# Designing a minibinder against a HicA family toxin

The target was the type II toxin-antitoxin system HicA family toxin from Spirochaetes bacterium GWB1_66_5.

Target sequence: MSPISRDAIESSLRKKGFRQDDRDHRFYYFFYQNRRSSIRTKISTGTHYKDYSDKLLKSMKTQLHMPSTKDLKDFLICTKSEEEYINILQNDGIIT

Starting binder: SEEEDLLRQLRASMEVMNELLNEYADLKEEDSEESRQAAARIADRLLDMARTVERRGRRLARINPEAARRFFRGVQYIRGSL

Structure prediction before any mutation:
């Protein structure tokens, strides 16, 4: 399993409609139609969290409501689009 | 209307359940007895809420089955994450 760097994750999230929370910079919230959704992920900090392991990716997959870790990785490496993510959330009643 | 009330209630419930699932996922990253017990309590709350959402979803399905299917899928995802 190839880990994904924390910096790459944060960069991808910013490109995909996530915004870092102003009050606690560990959190990224998904915004849809200029409204903050209940979808968020917590980015682990500190030097031992430079690369995300499978355990951390499983937690992020759950927080981002992804069907699988593979779907999450495809999203983070930009092969799965923000539009595809919006459809997943709509189909599961998370956003309208 | 009954449909509007059910949609409002289901959307609010999914928001709360998603917030709880976020906490559950955070706790599962920790390796302590205390965090395991806290995660288990949240999982129990999520299962109770899932039953309520499923019950209301069945009522919605009689009026708007497409919308109900989306909530059922969301609850099934949450159950599968526990």
């Amino acid at each position: 399993m190839s880990p994904i760097s924390r910096d790459a994750i944060e960069s991808s999230l910013r490109k995909k409609g996530f915004r870092q929370d102003d009050r606690d910079h560990r959190f990224y919230y998904f915004f849809y139609q200029n409204r903050r959704s209940s979808i968020r992920t917590k980015i682990s900090t500190g030097t031992h969290y430079k690369d995300y392991s499978d355990k951390l990716l499983k937690s992020m997959k759950t927080q981002l409501h992804m069907p699988s870790t593979k779907d999450l990785k495809d999203f983070l490496i930009c092969t799965k689009s923000e539009e595809e993510y919006i459809n997943i959330l709509q189909n599961d009643g998370i956003i309208t | 209307s009954e449909e509007e009330d059910l949609l409002r209630q289901l959307r609010a419930s999914m928001e709360v359940m998603n917030e709880l699932l976020n906490e559950y996922a955070d706790l599962k990253e920790e390796d302590s007895e205390e965090s395991r017990q806290a995660a288990a309590r949240i999982a129990d709350r999520l299962l109770d809420m899932a039953r309520t959402v499923e019950r209301r979803g069945r009522r919605l399905a009689r009026i708007n089955p497409e919308a109900a299917r989306r909530f059922f899928r969301g609850v099934q995802y949450i159950r599968g994450s526990l």

Binding was never measured; every structure and outcome here came from computational prediction.

## Mutant 1

The starting binder served as the first template, the best design so far. Its glutamate 29 was changed to aspartate and glycine 74 to arginine. Glu29, in helix 1, had contacted target Lys55, Leu56 and Ser59; Gly74, in helix 3, had grazed His65 and Asp92. Put simply, the pair made the binder stick far less tightly in the prediction. Asp29 kept only a hydrogen bond to Ser59. Arg74 reached His65 and Ile94, but binder Arg11, Asn18 and Arg70 lost contacts, perhaps displaced by its bulk. Neither mutation was isolated.

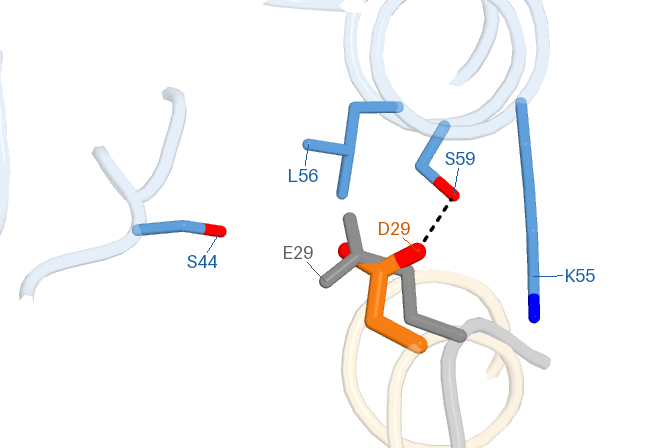
Glutamate 29 to aspartate near target Lys55, Leu56 and Ser59, with the old side chain gray, the new one orange and target residues blue. Throughout, dashed lines are the polar contacts of just the one model drawn; the discussion ignores those that don't recur across predictions.

## Mutant 2

Binder phenylalanine 71, which rested on target Gly93, was changed to tyrosine. Judged against the template, the predicted hold was neither firmer nor looser. Tyr71 packed there too, its hydroxyl apparently adding nothing. Phenylalanine stayed.

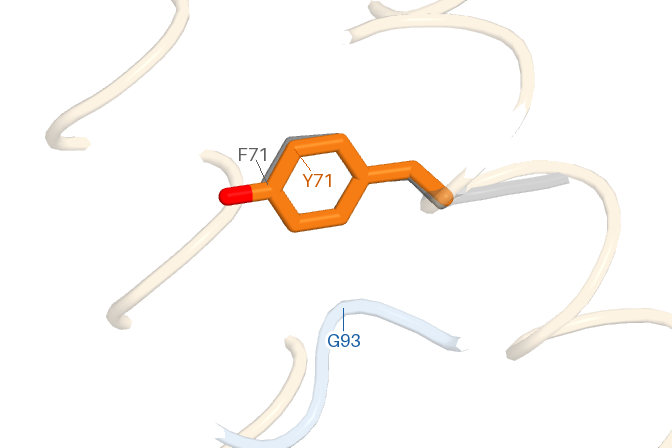
Phenylalanine 71 to tyrosine beside target Gly93.

## Mutant 3

Methionine 14, in helix 1, was changed to asparagine. It had brushed target Asp92, Gly93 and Ile94. Grafting this onto the template loosened its modelled grip. Asn14 hydrogen-bonded to the Gly93 backbone, but binder Phe71 lost its packing there. The new bond probably did not repay the loss of nonpolar cover.

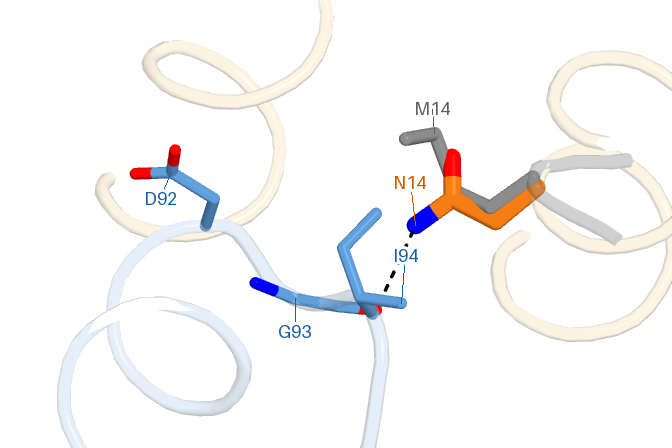
Methionine 14 to asparagine near target Asp92, Gly93 and Ile94.

## Mutant 4

Alanine 25 was changed to tyrosine and glycine 74 to asparagine. Ala25 had sat against the target helix at Ser59, Thr62 and Gln63, and Gly74 near His65 and Asp92. Computed binding was far weaker, and no reliable pose emerged. Crowding at either small position was a plausible cause.

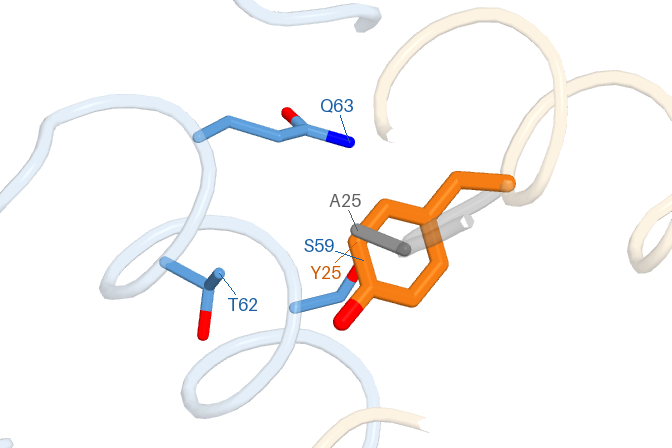
Alanine 25 to tyrosine with target Ser59, Thr62 and Gln63.

## Mutant 5

Glutamate 23 was changed to tyrosine and phenylalanine 71 to serine. They had grazed target Arg40 and packed on Gly93, respectively. This mutant was predicted to bind worse. Tyr23 hardly met Arg40, and Ser71 made no stable contact. Lost charge, lost packing or both could have been responsible.

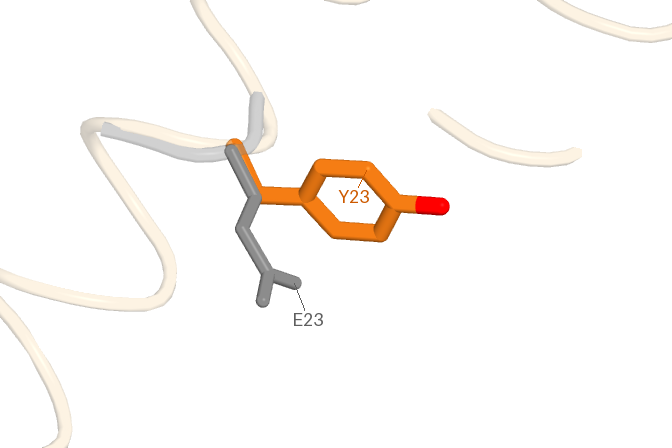
Glutamate 23 to tyrosine, with no target residue close enough to draw.

## Mutant 6

Arginine 70, in helix 3, was changed to leucine. It had lain against target Asn91. Put simply, the binder was expected to stick far less tightly. The mutant could not be placed with confidence, suggesting that a shorter, nonpolar side chain suited this polar spot poorly.

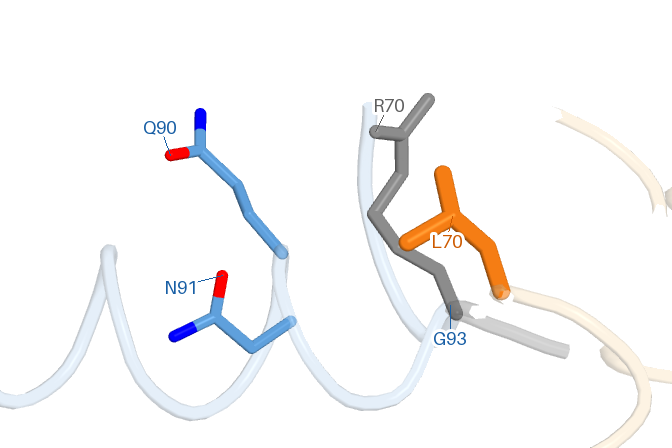
Arginine 70 to leucine with target Gln90, Asn91 and Gly93.

## Mutant 7

Phenylalanine 71, the binder's cover over target Gly93, was changed to methionine. Against the template, the modelled hold was about the same. Met71 only skimmed Gly93, so close aromatic packing seemed dispensable. The template was kept.

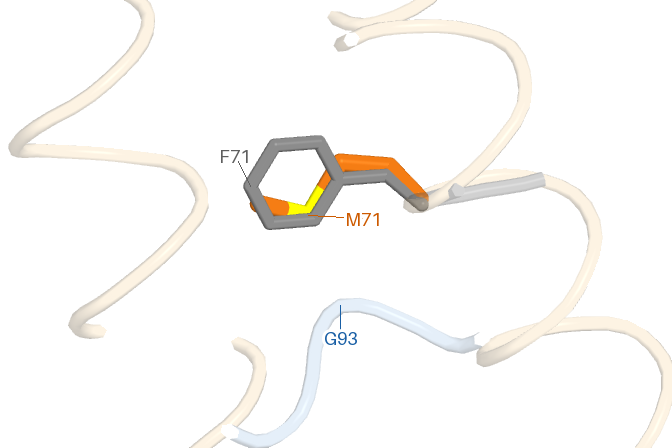
Phenylalanine 71 to methionine beside target Gly93.

## Mutant 8

Arginine 11 was changed to glutamine and serine 81 to asparagine. Arg11 had packed on target Thr96, while Ser81, ending helix 3, had scarcely reached Thr62. Grafting both onto the template improved its predicted grip. Gln11 hydrogen-bonded to the Ile94 backbone; Asn81 bonded to Lys61 and Thr62 and packed on the latter. Either amide, or both, could have supplied the gain. This mutant became the template.

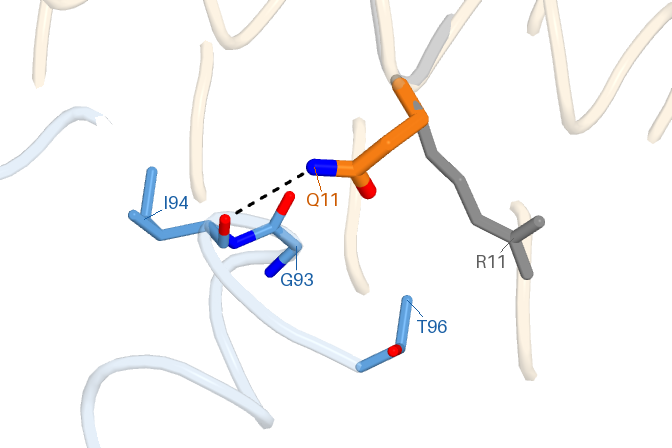
Arginine 11 to glutamine near target Gly93, Ile94 and Thr96.

## Mutant 9

Asparagine 18, in helix 1, was changed to glutamine. It had hydrogen-bonded to target Ser38. The computed result was tighter binding. Gln18 packed on Ser38, Ile39 and Ile94 and bonded to His65 and the backbones of Thr62 and Gln63. Binder Gln11 and Met14 also gained contacts with Gly93, and Glu19 with Ser38. The extra methylene probably let the amide reach partners that asparagine could not. This mutant became the template.

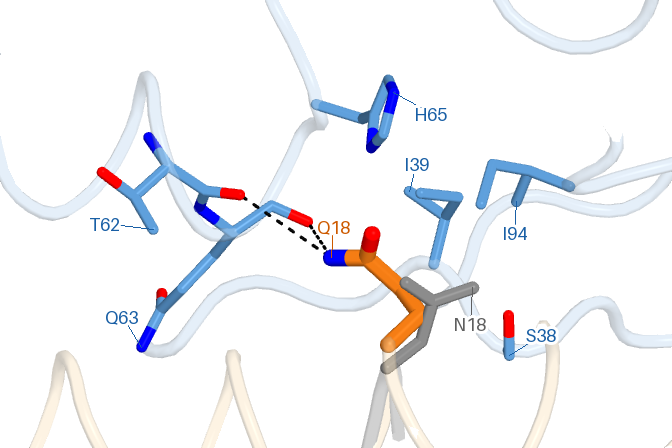
Asparagine 18 to glutamine among target Ser38, Ile39, Thr62, Gln63, His65 and Ile94.

## Mutant 10

Glutamate 19 was changed to aspartate and glutamate 29 to glutamine. Glu19 had packed on target Ser38, and Glu29 had packed on and bonded to Ser59. This mutant was expected to bind far worse. With no dependable pose, the shortening at 19 could not be separated from the lost charge at 29.

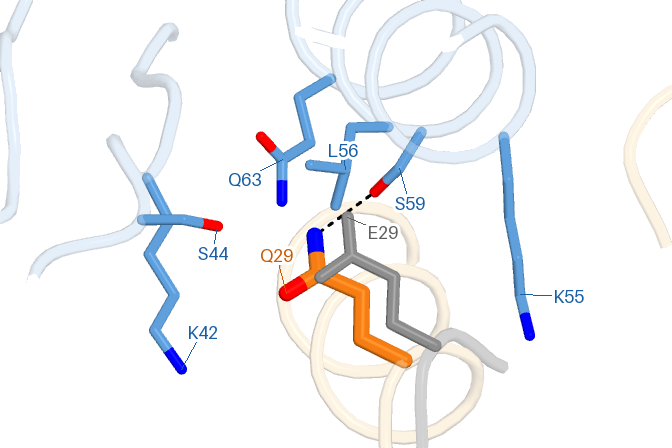
Glutamate 29 to glutamine near target Lys55, Leu56 and Ser59.

## Mutant 11

Glutamate 23 was changed to tyrosine, this time alone. In the current template it formed a salt bridge with target Arg40. Put simply, the mutation made the modelled binder stick less tightly. Tyr23 only brushed Arg40, and the missing charge pair was the likely cost.

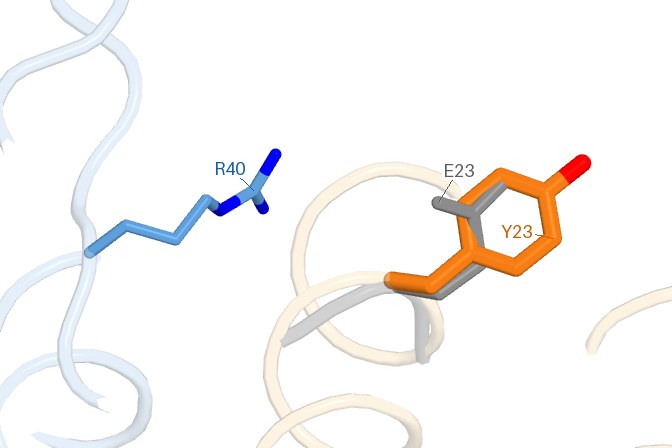
Glutamate 23 to tyrosine beside target Arg40.

## Mutant 12

Leucine 21, packed from helix 1 onto target Thr62, was changed to methionine. Judged against the template, the predicted hold was looser. Met21 made only glancing contact, binder Gln18 lost its bonds to Thr62 and His65, and Gln11 its bond to Gly93. Branched leucine may have seated the helix better than flexible methionine.

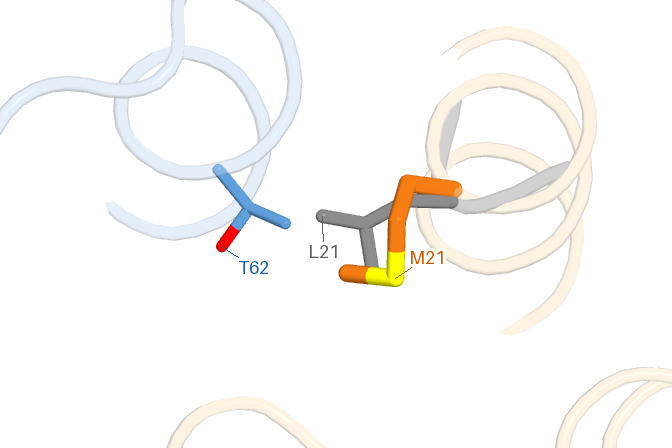
Leucine 21 to methionine beside target Thr62.

## Mutant 13

Methionine 14 was changed to tyrosine and glutamate 15 to alanine. Met14 had packed on target Gly93 and Ile94; Glu15 had grazed Ser38 and Ile94. Grafting the pair onto the template greatly loosened its computed grip. Tyr14 retained only Gly93, and Ala15 skimmed Ser38. Binder Gln18 lost its bonds to Thr62 and His65, and Glu19 its packing. The rigid ring may have shifted the helix, though Ala15 could have contributed.

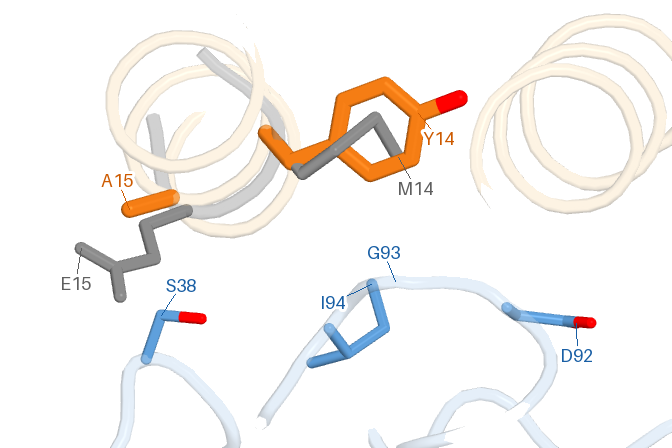
Methionine 14 to tyrosine and glutamate 15 to alanine near target Ser38, Gly93 and Ile94.

## Mutant 14

Arginine 70, still resting on target Asn91, was changed to tyrosine. Computed binding was much weaker. Tyr70 packed on Asn91 too, but binder Arg73 lost its bond to that residue's backbone. Together with the leucine result, this suggested that arginine's charge or flexible reach mattered beyond packing.

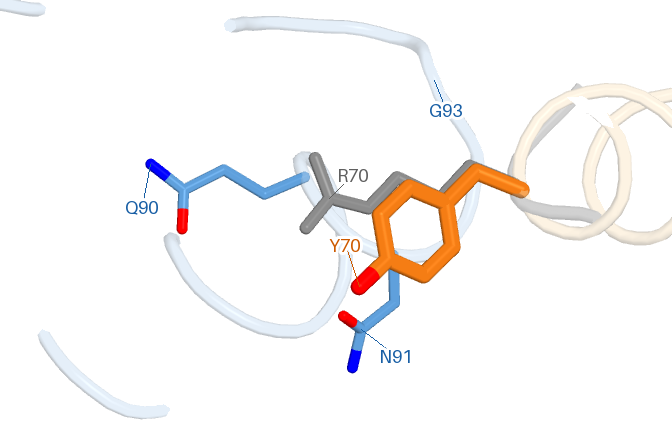
Arginine 70 to tyrosine with target Gln90, Asn91 and Gly93.

## Mutant 15

Aspartate 26, in helix 1, was changed to leucine. It had made a salt bridge with target Arg40 and a hydrogen bond with Gln63. This mutant was predicted to bind about the same. Leu26 packed on Lys42 and Gln63, while binder Gln18 and Asn22 rearranged their contacts. Packing apparently offset the lost polar interactions. Aspartate stayed.

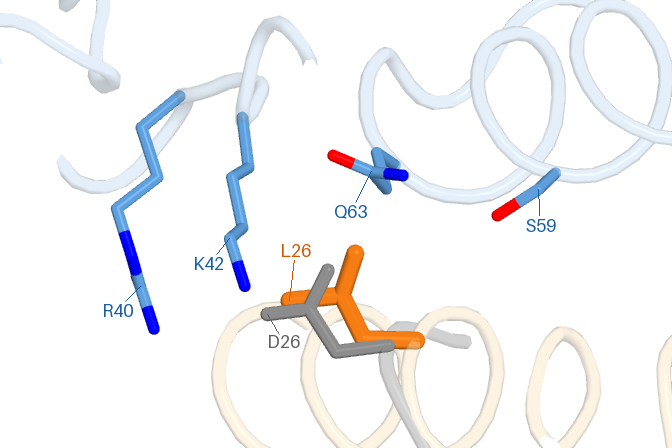
Aspartate 26 to leucine near target Arg40, Lys42 and Gln63.

## Mutant 16

Glutamate 15 was changed to proline and glutamate 19 to aspartate. Glu15 had brushed target Ser38 and Ile94, and Glu19 had packed on Ser38. Put simply, the binder was predicted to stick less tightly. Both new residues barely met the target, Gln11 lost its bonds to Gly93 and Ile94, and Gln18 traded packing on Ser38 for His65. Proline may have distorted helix 1, but the shorter Asp19 could also have mattered.

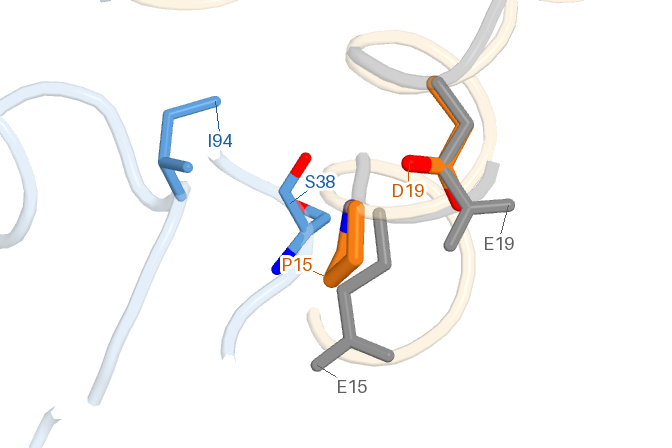
Glutamate 15 to proline and glutamate 19 to aspartate near target Ser38 and Ile94.

## Mutant 17

Alanine 25 was changed to valine. It had packed on target Thr62 and Gln63 and made a backbone hydrogen bond to Ser59. Judged against the template, the modelled hold was firmer. Val25 packed on Ser59, Thr62 and Gln63, although the backbone bond disappeared, as did binder Gln18's bond to Thr62. Valine probably filled spare room without the crowding that tyrosine might have caused. The mutation was kept.

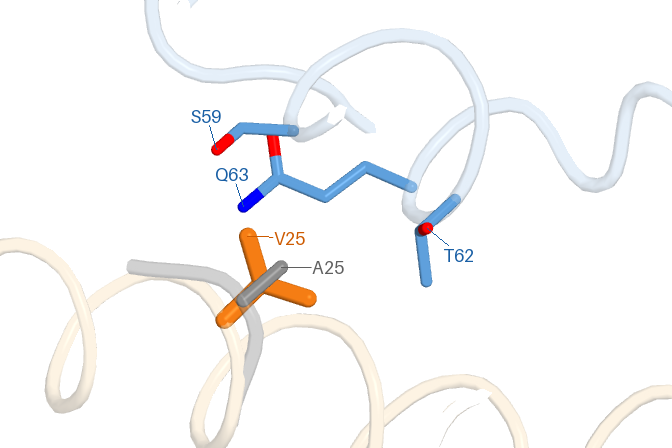
Alanine 25 to valine against target Ser59, Thr62 and Gln63.

## What the target favored

Mutant 17 was the best overall, carrying Gln11, Gln18, Val25 and Asn81. Its predicted binding was far better than the starting binder's, and its interface was modelled with confidence.

Final binder: SEEEDLLRQLQASMEVMQELLNEYVDLKEEDSEESRQAAARIADRLLDMARTVERRGRRLARINPEAARRFFRGVQYIRGNL

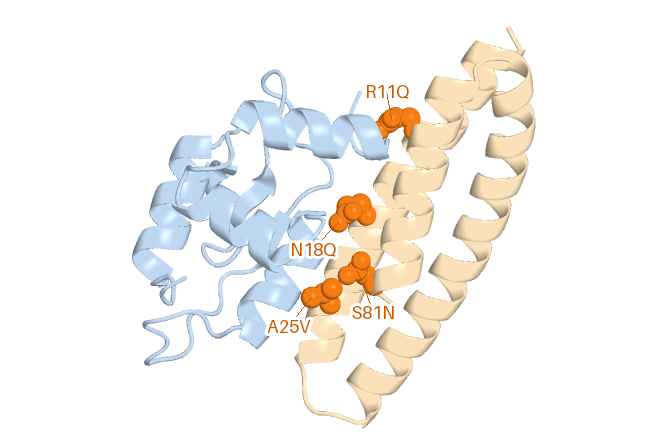
The final complex, with the target pale blue, the binder pale orange and side chains that differ from the start as orange spheres.

Along binder helix 1, the predictions favored glutamine at 18, reaching the target's Gln63 backbone and His65, and branched nonpolar side chains against the target helix: leucine at 21 and valine at 25. Methionine suited 14, beside Gly93, and glutamate suited 23, near Arg40. Amides at 11 and 81 helped as a pair.

In helix 3, the predictions favored arginine at 70, against target Asn91. Binder Arg73 paired with Asp92, Tyr77 bonded to the Lys61 and Met66 backbones, and Asn22 in helix 1 engaged Ser38, Arg40 and Gln63, but these were never varied. Position 71 accepted phenylalanine, tyrosine or methionine, and 26 accepted aspartate or leucine.

The predictions argued against replacing Arg70 with leucine or tyrosine, Met14 with asparagine, Leu21 with methionine, or Glu23 with tyrosine. Less certainly, because these mutations came only in pairs, they disfavored enlarging Gly74, placing tyrosine at 14 or 25, and altering Glu15, Glu19 or Glu29.